Target: iron-sulfur cluster assembly accessory protein from a Bacteroidota bacterium.

Target sequence: MHIVLTPSAAQELRRLLQESPTAQGIRFGVEAGGCAGLSYRMQLAESPQEGEITLEVAGIPFFVEPDKAFLWDGVEIDYPTGLSARGFVFRNPQARSTCGCGTSFAV

Starting binder sequence: SEAERVLRIFERFIAAEEPLIAVHYIEYQRRRVLAEPPSPDAARRFAFYRRLHRIGMRLRREQMRREDLARNQ

In silico complex, binder last:
Amino acid sequence: MHIVLTPSAAQELRRLLQESPTAQGIRFGVEAGGCAGLSYRMQLAESPQEGEITLEVAGIPFFVEPDKAFLWDGVEIDYPTGLSARGFVFRNPQARSTCGCGTSFAV
Amino acid sequence: SEAERVLRIFERFIAAEEPLIAVHYIEYQRRRVLAEPPSPDAARRFAFYRRLHRIGMRLRREQMRREDLARNQ
Repeated sequence: MHIVLTPSAAQELRRLLQESPTAQGIRFGVEAGGCAGLSYRMQLAESPQEGEITLEVAGIPFFVEPDKAFLWDGVEIDYPTGLSARGFVFRNPQARSTCGCGTSFAV
Repeated sequence: SEAERVLRIFERFIAAEEPLIAVHYIEYQRRRVLAEPPSPDAARRFAFYRRLHRIGMRLRREQMRREDLARNQ
């Protein structure tokens, strides 16, 4: 299972981790919801929960559920800059459509 | 067996009230079976996953009806 971070996404995630005194990594996954039916979820976390494994991406620990990895394997996480940028964007090669905000998708 | 593993994972998603994810998991597993060389075992697994897919879709529709009723109270 594989996550691609753009340099800007890695920089922003490291900044967020440095600002949090307790976070040790990023909890990443997919849940039902959003305008396209499935949503990405990213949050700071202290440790993996039961059922999660740690995936190292550009030196950043990601806590993920391996049974759900089929939904996001190969995803690229970007943090665009510019006038229209509004946070993290997810590009998933398995998605057949995405919400305009880039945080929801359908397969 | 592989089918038992798939069923166990499907059941975990159902128990966690995630039938939509359970359906996508089965769709993924059906695509993998279609990429295998034809065999009697592959045919059996595909038919079994088709039944799990029907169950998952039914449970998803029931979940959506329950959510609709809760909003109309």

Every structure and every outcome described here is a computer prediction, and none has been tested at the bench.

## Design 1: Leu20His and Tyr28Val

The baseline, meaning the best design so far, is at this point the starting binder. Both mutations sit in the binder's helix 2. There, Leu20 packs against the target's Ala32 and Leu38, and Tyr28 lies against the target's Phe70. The complex formed by the target and the binder bearing Leu20His and Tyr28Val is likely much looser than with the baseline. Neither new side chain settles into a reliable position. Histidine is more polar than leucine, and valine has no aromatic ring, so both contacts may suffer, but the pair cannot be separated. The baseline stays as it is.

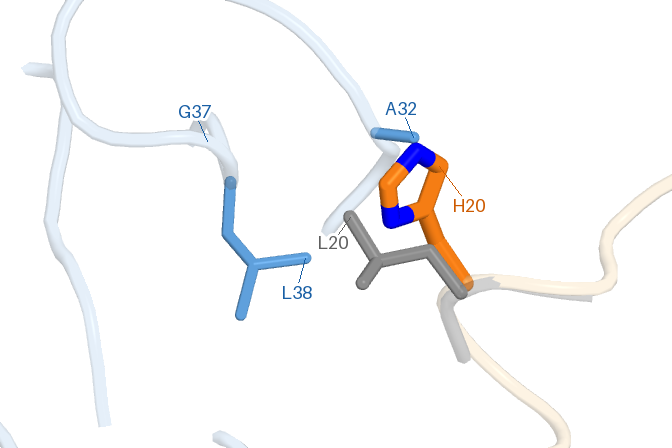
Leu20His in orange over the old leucine in gray, laid onto the baseline's pose, with target residues Ala32, Gly37 and Leu38 in blue. Only one of the repeated predictions is pictured each time, with dashes for its possible hydrogen bonds; the description keeps to bonds found in a majority of the models.

## Design 2: Arg12Glu

Arg12, in the binder's helix 1, forms a salt bridge with the target's Asp67. Our model suggests that Arg12Glu hinders recognition of the target. The model finds no dependable placement for Glu12. The likely reason is charge: a negative side chain now faces a negative aspartate. Arg12 is kept.

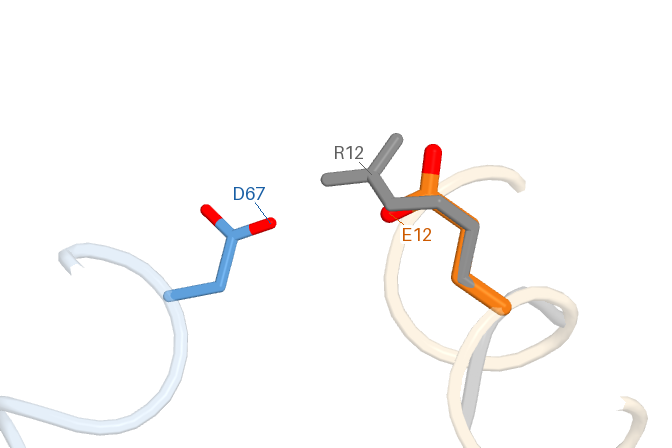
Arg12Glu, laid onto the baseline's pose, beside the target's Asp67.

## Design 3: Phe13Asn and Glu18Lys

Phe13, in helix 1 of the binder, packs on the target's Asp67 and Lys68. Glu18, in the loop before helix 2, pairs with Lys68 through a salt bridge. Basically, Phe13Asn with Glu18Lys pushes predicted binding sharply downward. Both contacts become uncertain. Lysine at 18 would put like charges together, and asparagine is smaller and more polar than phenylalanine. Which change costs more is unknown, and neither is carried forward.

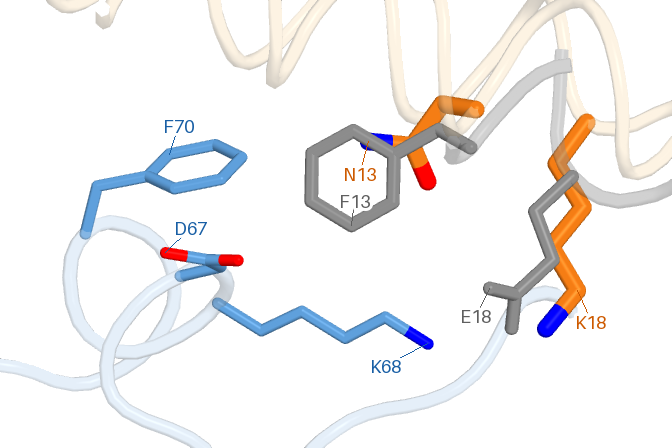
Phe13Asn and Glu18Lys near the target's Asp67, Lys68 and Phe70.

## Design 4: Arg12Lys

This mutation returns to helix 1, where the binder's Arg12 bridges to the target's Asp67. The interaction made by the Arg12Lys variant is predicted to gain strength over the baseline. Lys12 forms salt bridges with two target acids, Glu65 and Asp67. Keeping the positive charge while engaging a second negative partner probably explains the gain. Lys12 joins the baseline.

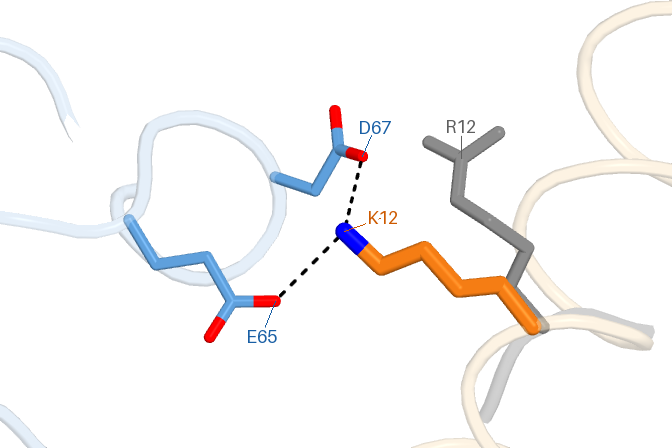
Arg12Lys with the target's Glu65 and Asp67.

## Design 5: Leu20Ala and Tyr28Trp

In helix 2, the binder's Leu20 still packs on the target's Ala32 and Leu38, and Tyr28 on Phe70. The variant with Leu20Ala and Tyr28Trp is predicted to behave as a compromised binder. Trp28 keeps the Phe70 contact, while Ala20 makes only a faint touch on Ala32. The binder's Arg31 also comes near the target's Arg96, a like charge. Lost bulk at position 20 is a plausible cause, though the mutations were not tested apart. The baseline is unchanged.

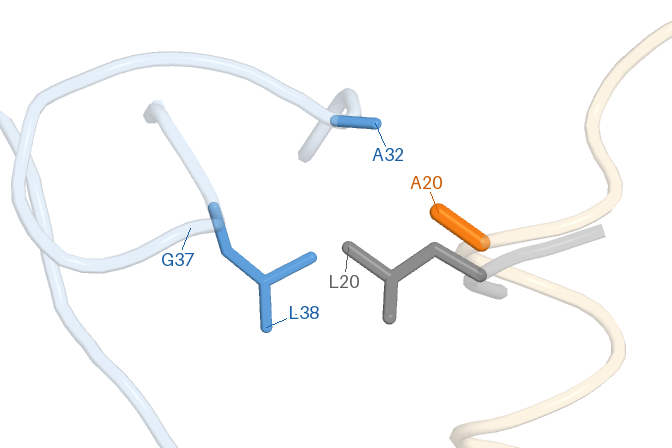
Leu20Ala near the target's Ala32, Gly37 and Leu38.

## Design 6: Glu18Asp

The binder's loop residue Glu18 makes a salt bridge with the target's Lys68. The complex formed by the target and the binder bearing Glu18Asp is likely much looser than with the baseline. Yet Asp18 keeps the salt bridge, and the binder's Phe13 even gains contact with the target's Phe70. The contacts do not explain the result; aspartate's shorter side chain may suit this spot less well. Glu18 remains.

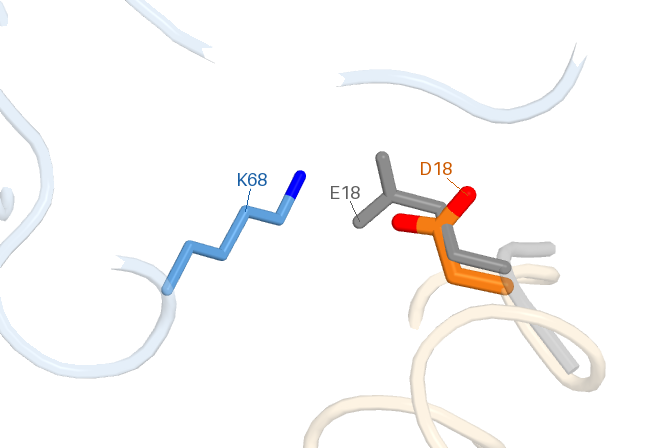
Glu18Asp with the target's Lys68.

## Design 7: Ile26Met and Val33Ala

Both residues lie in the binder's helix 2, and neither has a steady contact with the target. Our model suggests that Ile26Met with Val33Ala enhances recognition of the target. Met26 and Ala33 make no steady contact either, so the interface offers no explanation. An effect within the binder itself is possible but not shown. Both mutations enter the baseline.

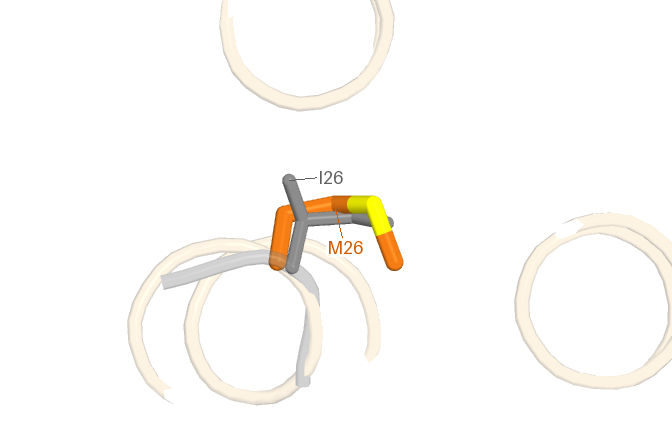
Ile26Met, with no target residue close enough to be drawn.

## Design 8: Glu18Tyr, Leu20Thr and Tyr25Phe

Here the binder's Glu18 bridges to the target's Lys68, Leu20 packs on Ala32 and Leu38, and Tyr25, in helix 2, packs on Phe70. Basically, the three mutations together push predicted binding sharply downward. None of the new side chains has a trustworthy placement. Tyrosine removes the negative charge facing Lys68, and threonine is smaller and more polar than leucine; either could contribute. Nothing is carried forward.

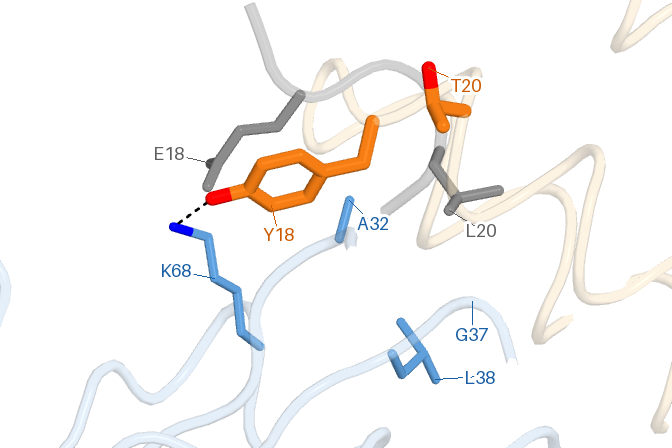
Leu20Thr and Glu18Tyr near the target's Ala32, Gly37, Leu38 and Lys68.

## Design 9: Glu27Arg and Arg54Lys

Glu27, in the binder's helix 2, and Arg54, in helix 3, both lack steady target contacts. The interaction made by the Glu27Arg and Arg54Lys variant is expected to keep the strength of the baseline. Arg27 lies close to the target's Arg96, a like charge that might offset any benefit, while Lys54 still touches nothing steadily. The baseline keeps Glu27 and Arg54.

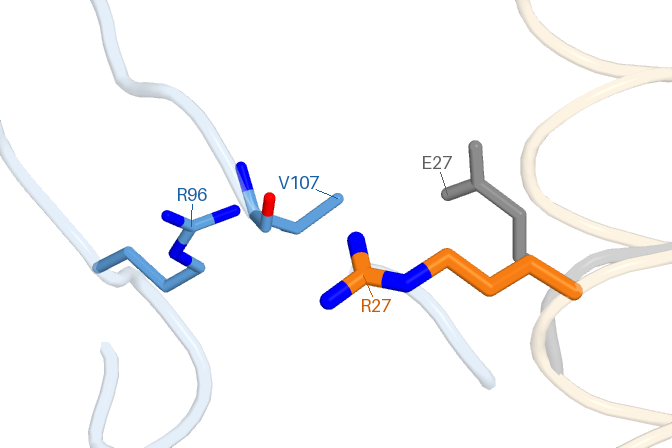
Glu27Arg with the target's Arg96 and Val107.

## Design 10: His24Leu

His24, in helix 2, is the binder's busiest contact residue, packing on the target's Leu38, Phe70, Leu71 and Val107. The His24Leu variant is predicted to behave as a badly compromised binder. Leu24 has no reliable placement in this model. That is surprising, since leucine should suit such greasy neighbors, and the contacts give no clear reason. His24 stays for now.

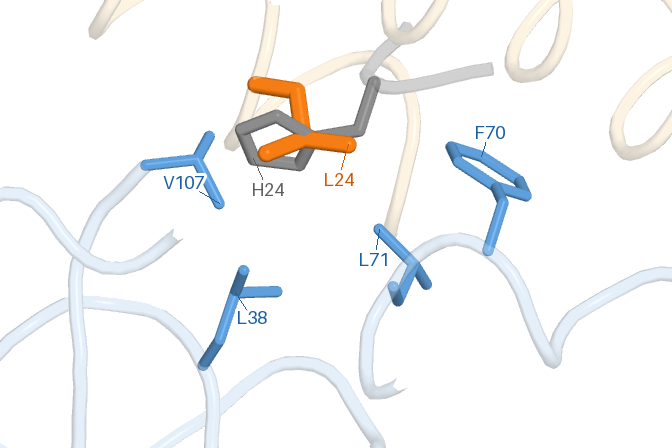
His24Leu with the target's Leu38, Phe70, Leu71 and Val107.

## Design 11: Lys12Asp

The baseline's Lys12 holds the target's Glu65 and Asp67 through salt bridges. The complex formed by the target and the binder bearing Lys12Asp is likely much looser than with the baseline. Asp12 keeps no steady contact. The binder's Ile9 also loses its packing on Asp67, and His24 its packing on Phe70. Repulsion between like negative charges is the probable cause. Lys12 remains.

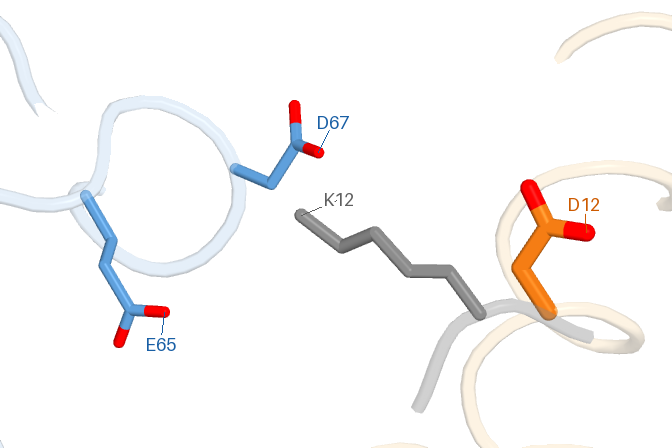
Lys12Asp with the target's Glu65 and Asp67.

## Design 12: His24Leu, Glu27Arg and Leu34Glu

All three mutations fall in the binder's helix 2. His24 packs on the target's Leu38, Phe70, Leu71 and Val107, while Glu27 and Leu34 have no steady contact. Our model suggests that the combination enhances recognition of the target. Leu24 now packs on the same four residues as His24 did. Arg27 packs on Val107 and hydrogen-bonds to its backbone, while Glu34 stays out of contact and Leu20 loses Leu38. Arg27's new contacts may help, but the credit belongs to the set. All three mutations join the baseline.

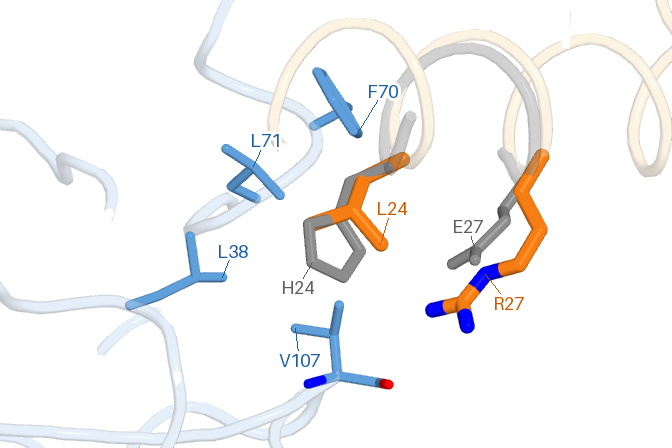
His24Leu and Glu27Arg with the target's Leu38, Phe70, Leu71 and Val107.

## Design 13: Lys12Leu and Tyr28Gln

The binder's Lys12 bridges to the target's Glu65 and Asp67 and also packs on Asp67; Tyr28 packs on Phe70. Basically, Lys12Leu with Tyr28Gln pushes predicted binding sharply downward. Both new side chains are left without a firm position. Leucine cannot form salt bridges and glutamine has no aromatic ring, so either loss could matter. Neither mutation is kept.

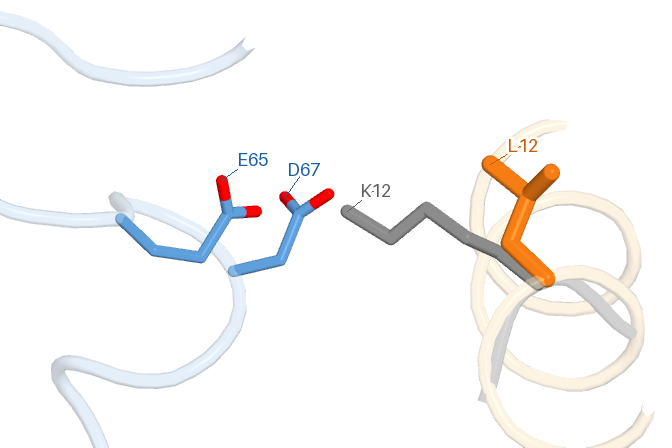
Lys12Leu, laid onto the baseline's pose, with the target's Glu65 and Asp67.

## Design 14: Phe13Leu and Arg27Lys

Phe13 packs on the target's Asp67 and Lys68, while Arg27 packs on Val107 and hydrogen-bonds to its backbone. The interaction made by the Phe13Leu and Arg27Lys variant is predicted to lose much of its strength against the baseline. Leu13 reaches only Lys68. Lys27 loses Val107 and sits near the like-charged Arg96. The binder's Ile21 gains Phe70, but Lys12 loses its bridge to Glu65 and its packing on Asp67. The lost contacts probably outweigh the gain. The baseline stands.

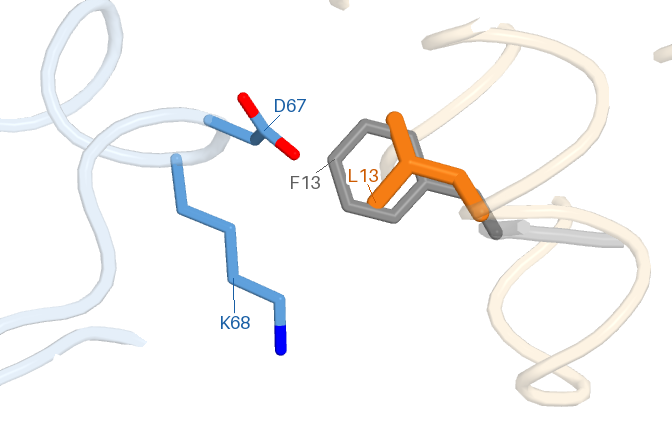
Phe13Leu with the target's Asp67 and Lys68.

## Design 15: Leu24Met and Tyr25Asn

Leu24 packs on the target's Leu38, Phe70, Leu71 and Val107, and its neighbor Tyr25 on Phe70. The variant with Leu24Met and Tyr25Asn is predicted to behave as a badly compromised binder. Neither replacement can be placed with confidence. Asparagine is polar and lacks the ring that tyrosine offers Phe70, a possible reason, though methionine's share is unknown. Both original residues stay.

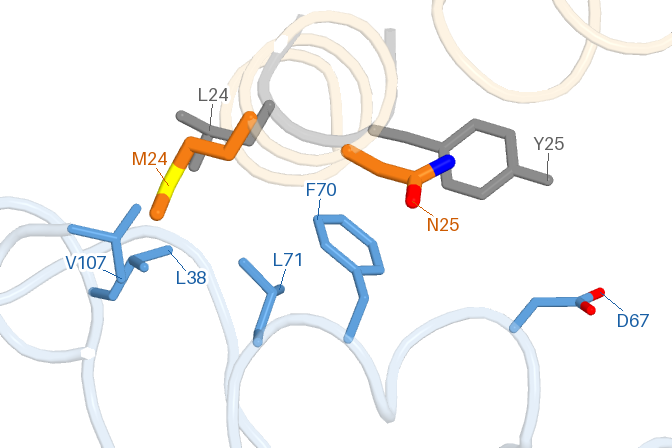
Leu24Met and Tyr25Asn, laid onto the baseline's pose, near the target's Leu38, Asp67, Phe70, Leu71 and Val107.

## Design 16: Glu11Met

Glu11, in helix 1 of the binder, has no steady contact with the target. The complex formed by the target and the binder bearing Glu11Met is likely about as tight as with the baseline. Met11 makes no steady contact either, which fits the lack of effect. The baseline keeps Glu11.

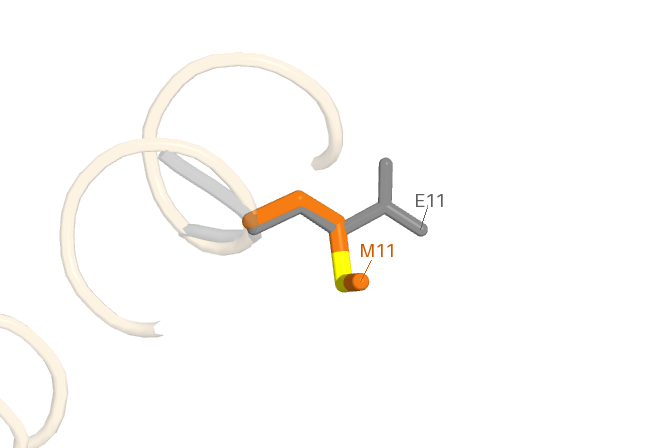
Glu11Met, with no target residue close enough to be drawn.

## Design 17: Arg27Glu

The binder's Arg27 packs on the target's Val107 and hydrogen-bonds to its backbone. Our model suggests that Arg27Glu strongly hinders recognition of the target. Glu27 has no dependable placement. Glutamate is shorter and oppositely charged, so it probably cannot replace arginine's contacts here. Arg27 is retained.

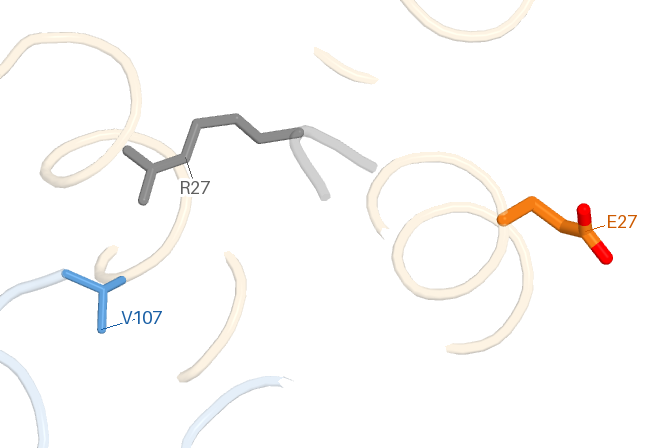
Arg27Glu, laid onto the baseline's pose, with the target's Val107.

## Design 18: Phe13Tyr, Leu24Phe and Tyr28Val

Phe13 packs on the target's Asp67 and Lys68, Leu24 on Leu38, Phe70, Leu71 and Val107, and Tyr28 on Phe70. Basically, this trio pushes predicted binding sharply downward. All three new side chains lack a reliable position. Phenylalanine may be too bulky at 24, and valine takes away a ring at 28, but the shares cannot be told apart. The baseline is unchanged.

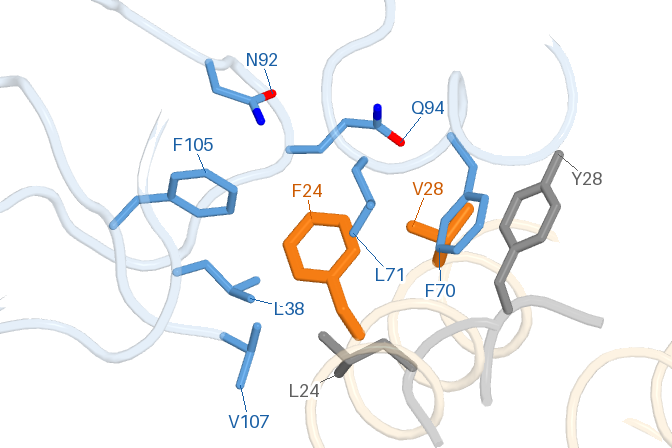
Leu24Phe and Tyr28Val near the target's Leu38, Phe70, Leu71, Asn92, Gln94, Phe105 and Val107.

## Design 19: Glu18Asp

This loop mutation is made again, now beside Leu24 and Arg27; Glu18 still bridges to the target's Lys68. The interaction made by the Glu18Asp variant is predicted to lose strength against the baseline. Asp18 again keeps the salt bridge, so the listed contacts do not account for the loss. The shorter side chain remains a tentative explanation. Glu18 stays.

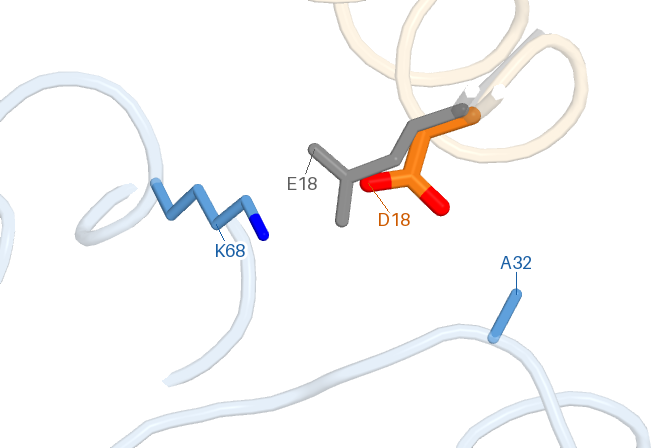
Glu18Asp with the target's Ala32 and Lys68.

## The final design

The best design carries Arg12Lys, His24Leu, Ile26Met, Glu27Arg, Val33Ala and Leu34Glu, and is predicted to bind far better than the starting binder.

Final binder sequence: SEAERVLRIFEKFIAAEEPLIAVLYMRYQRRRAEAEPPSPDAARRFAFYRRLHRIGMRLRREQMRREDLARNQ

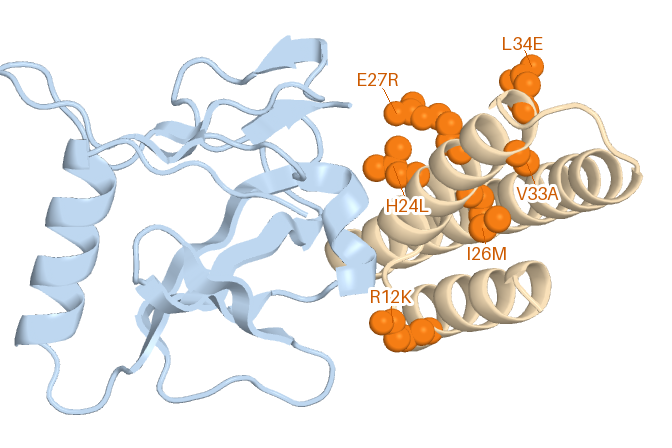
The whole final complex, with the target in pale blue, the binder in pale orange and the side chains changed from the start as orange spheres.

## What this target wants from a binder

The predictions favor a positive side chain at binder position 12, facing the target's Glu65 and Asp67. Lysine is preferred to arginine, and acids are best avoided. Leucine also fared badly there, though alongside another mutation.

At position 18, they favor glutamate opposite the target's Lys68. Aspartate did worse both times despite keeping the salt bridge, so preserving a contact is no guarantee.

Around the target's Phe70, Leu71 and Val107, they favor leucine at 24 together with arginine at 27. Context matters: leucine at 24 looked poor alone, and arginine at 27 gave no gain before leucine was present. With both in place, reverting 27 to glutamate was strongly unfavorable.

Phe13, Leu20, Tyr25 and Tyr28 are best left alone. Every replacement tried there came in a losing combination, so the evidence is suggestive, not isolated. The safer reading is to keep a large greasy side chain at 20 and aromatic ones at 13, 25 and 28, and to avoid small or polar substitutes.

Positions without steady target contacts are harder to read: Glu11Met changed nothing, while Ile26Met with Val33Ala helped for reasons the interface does not show.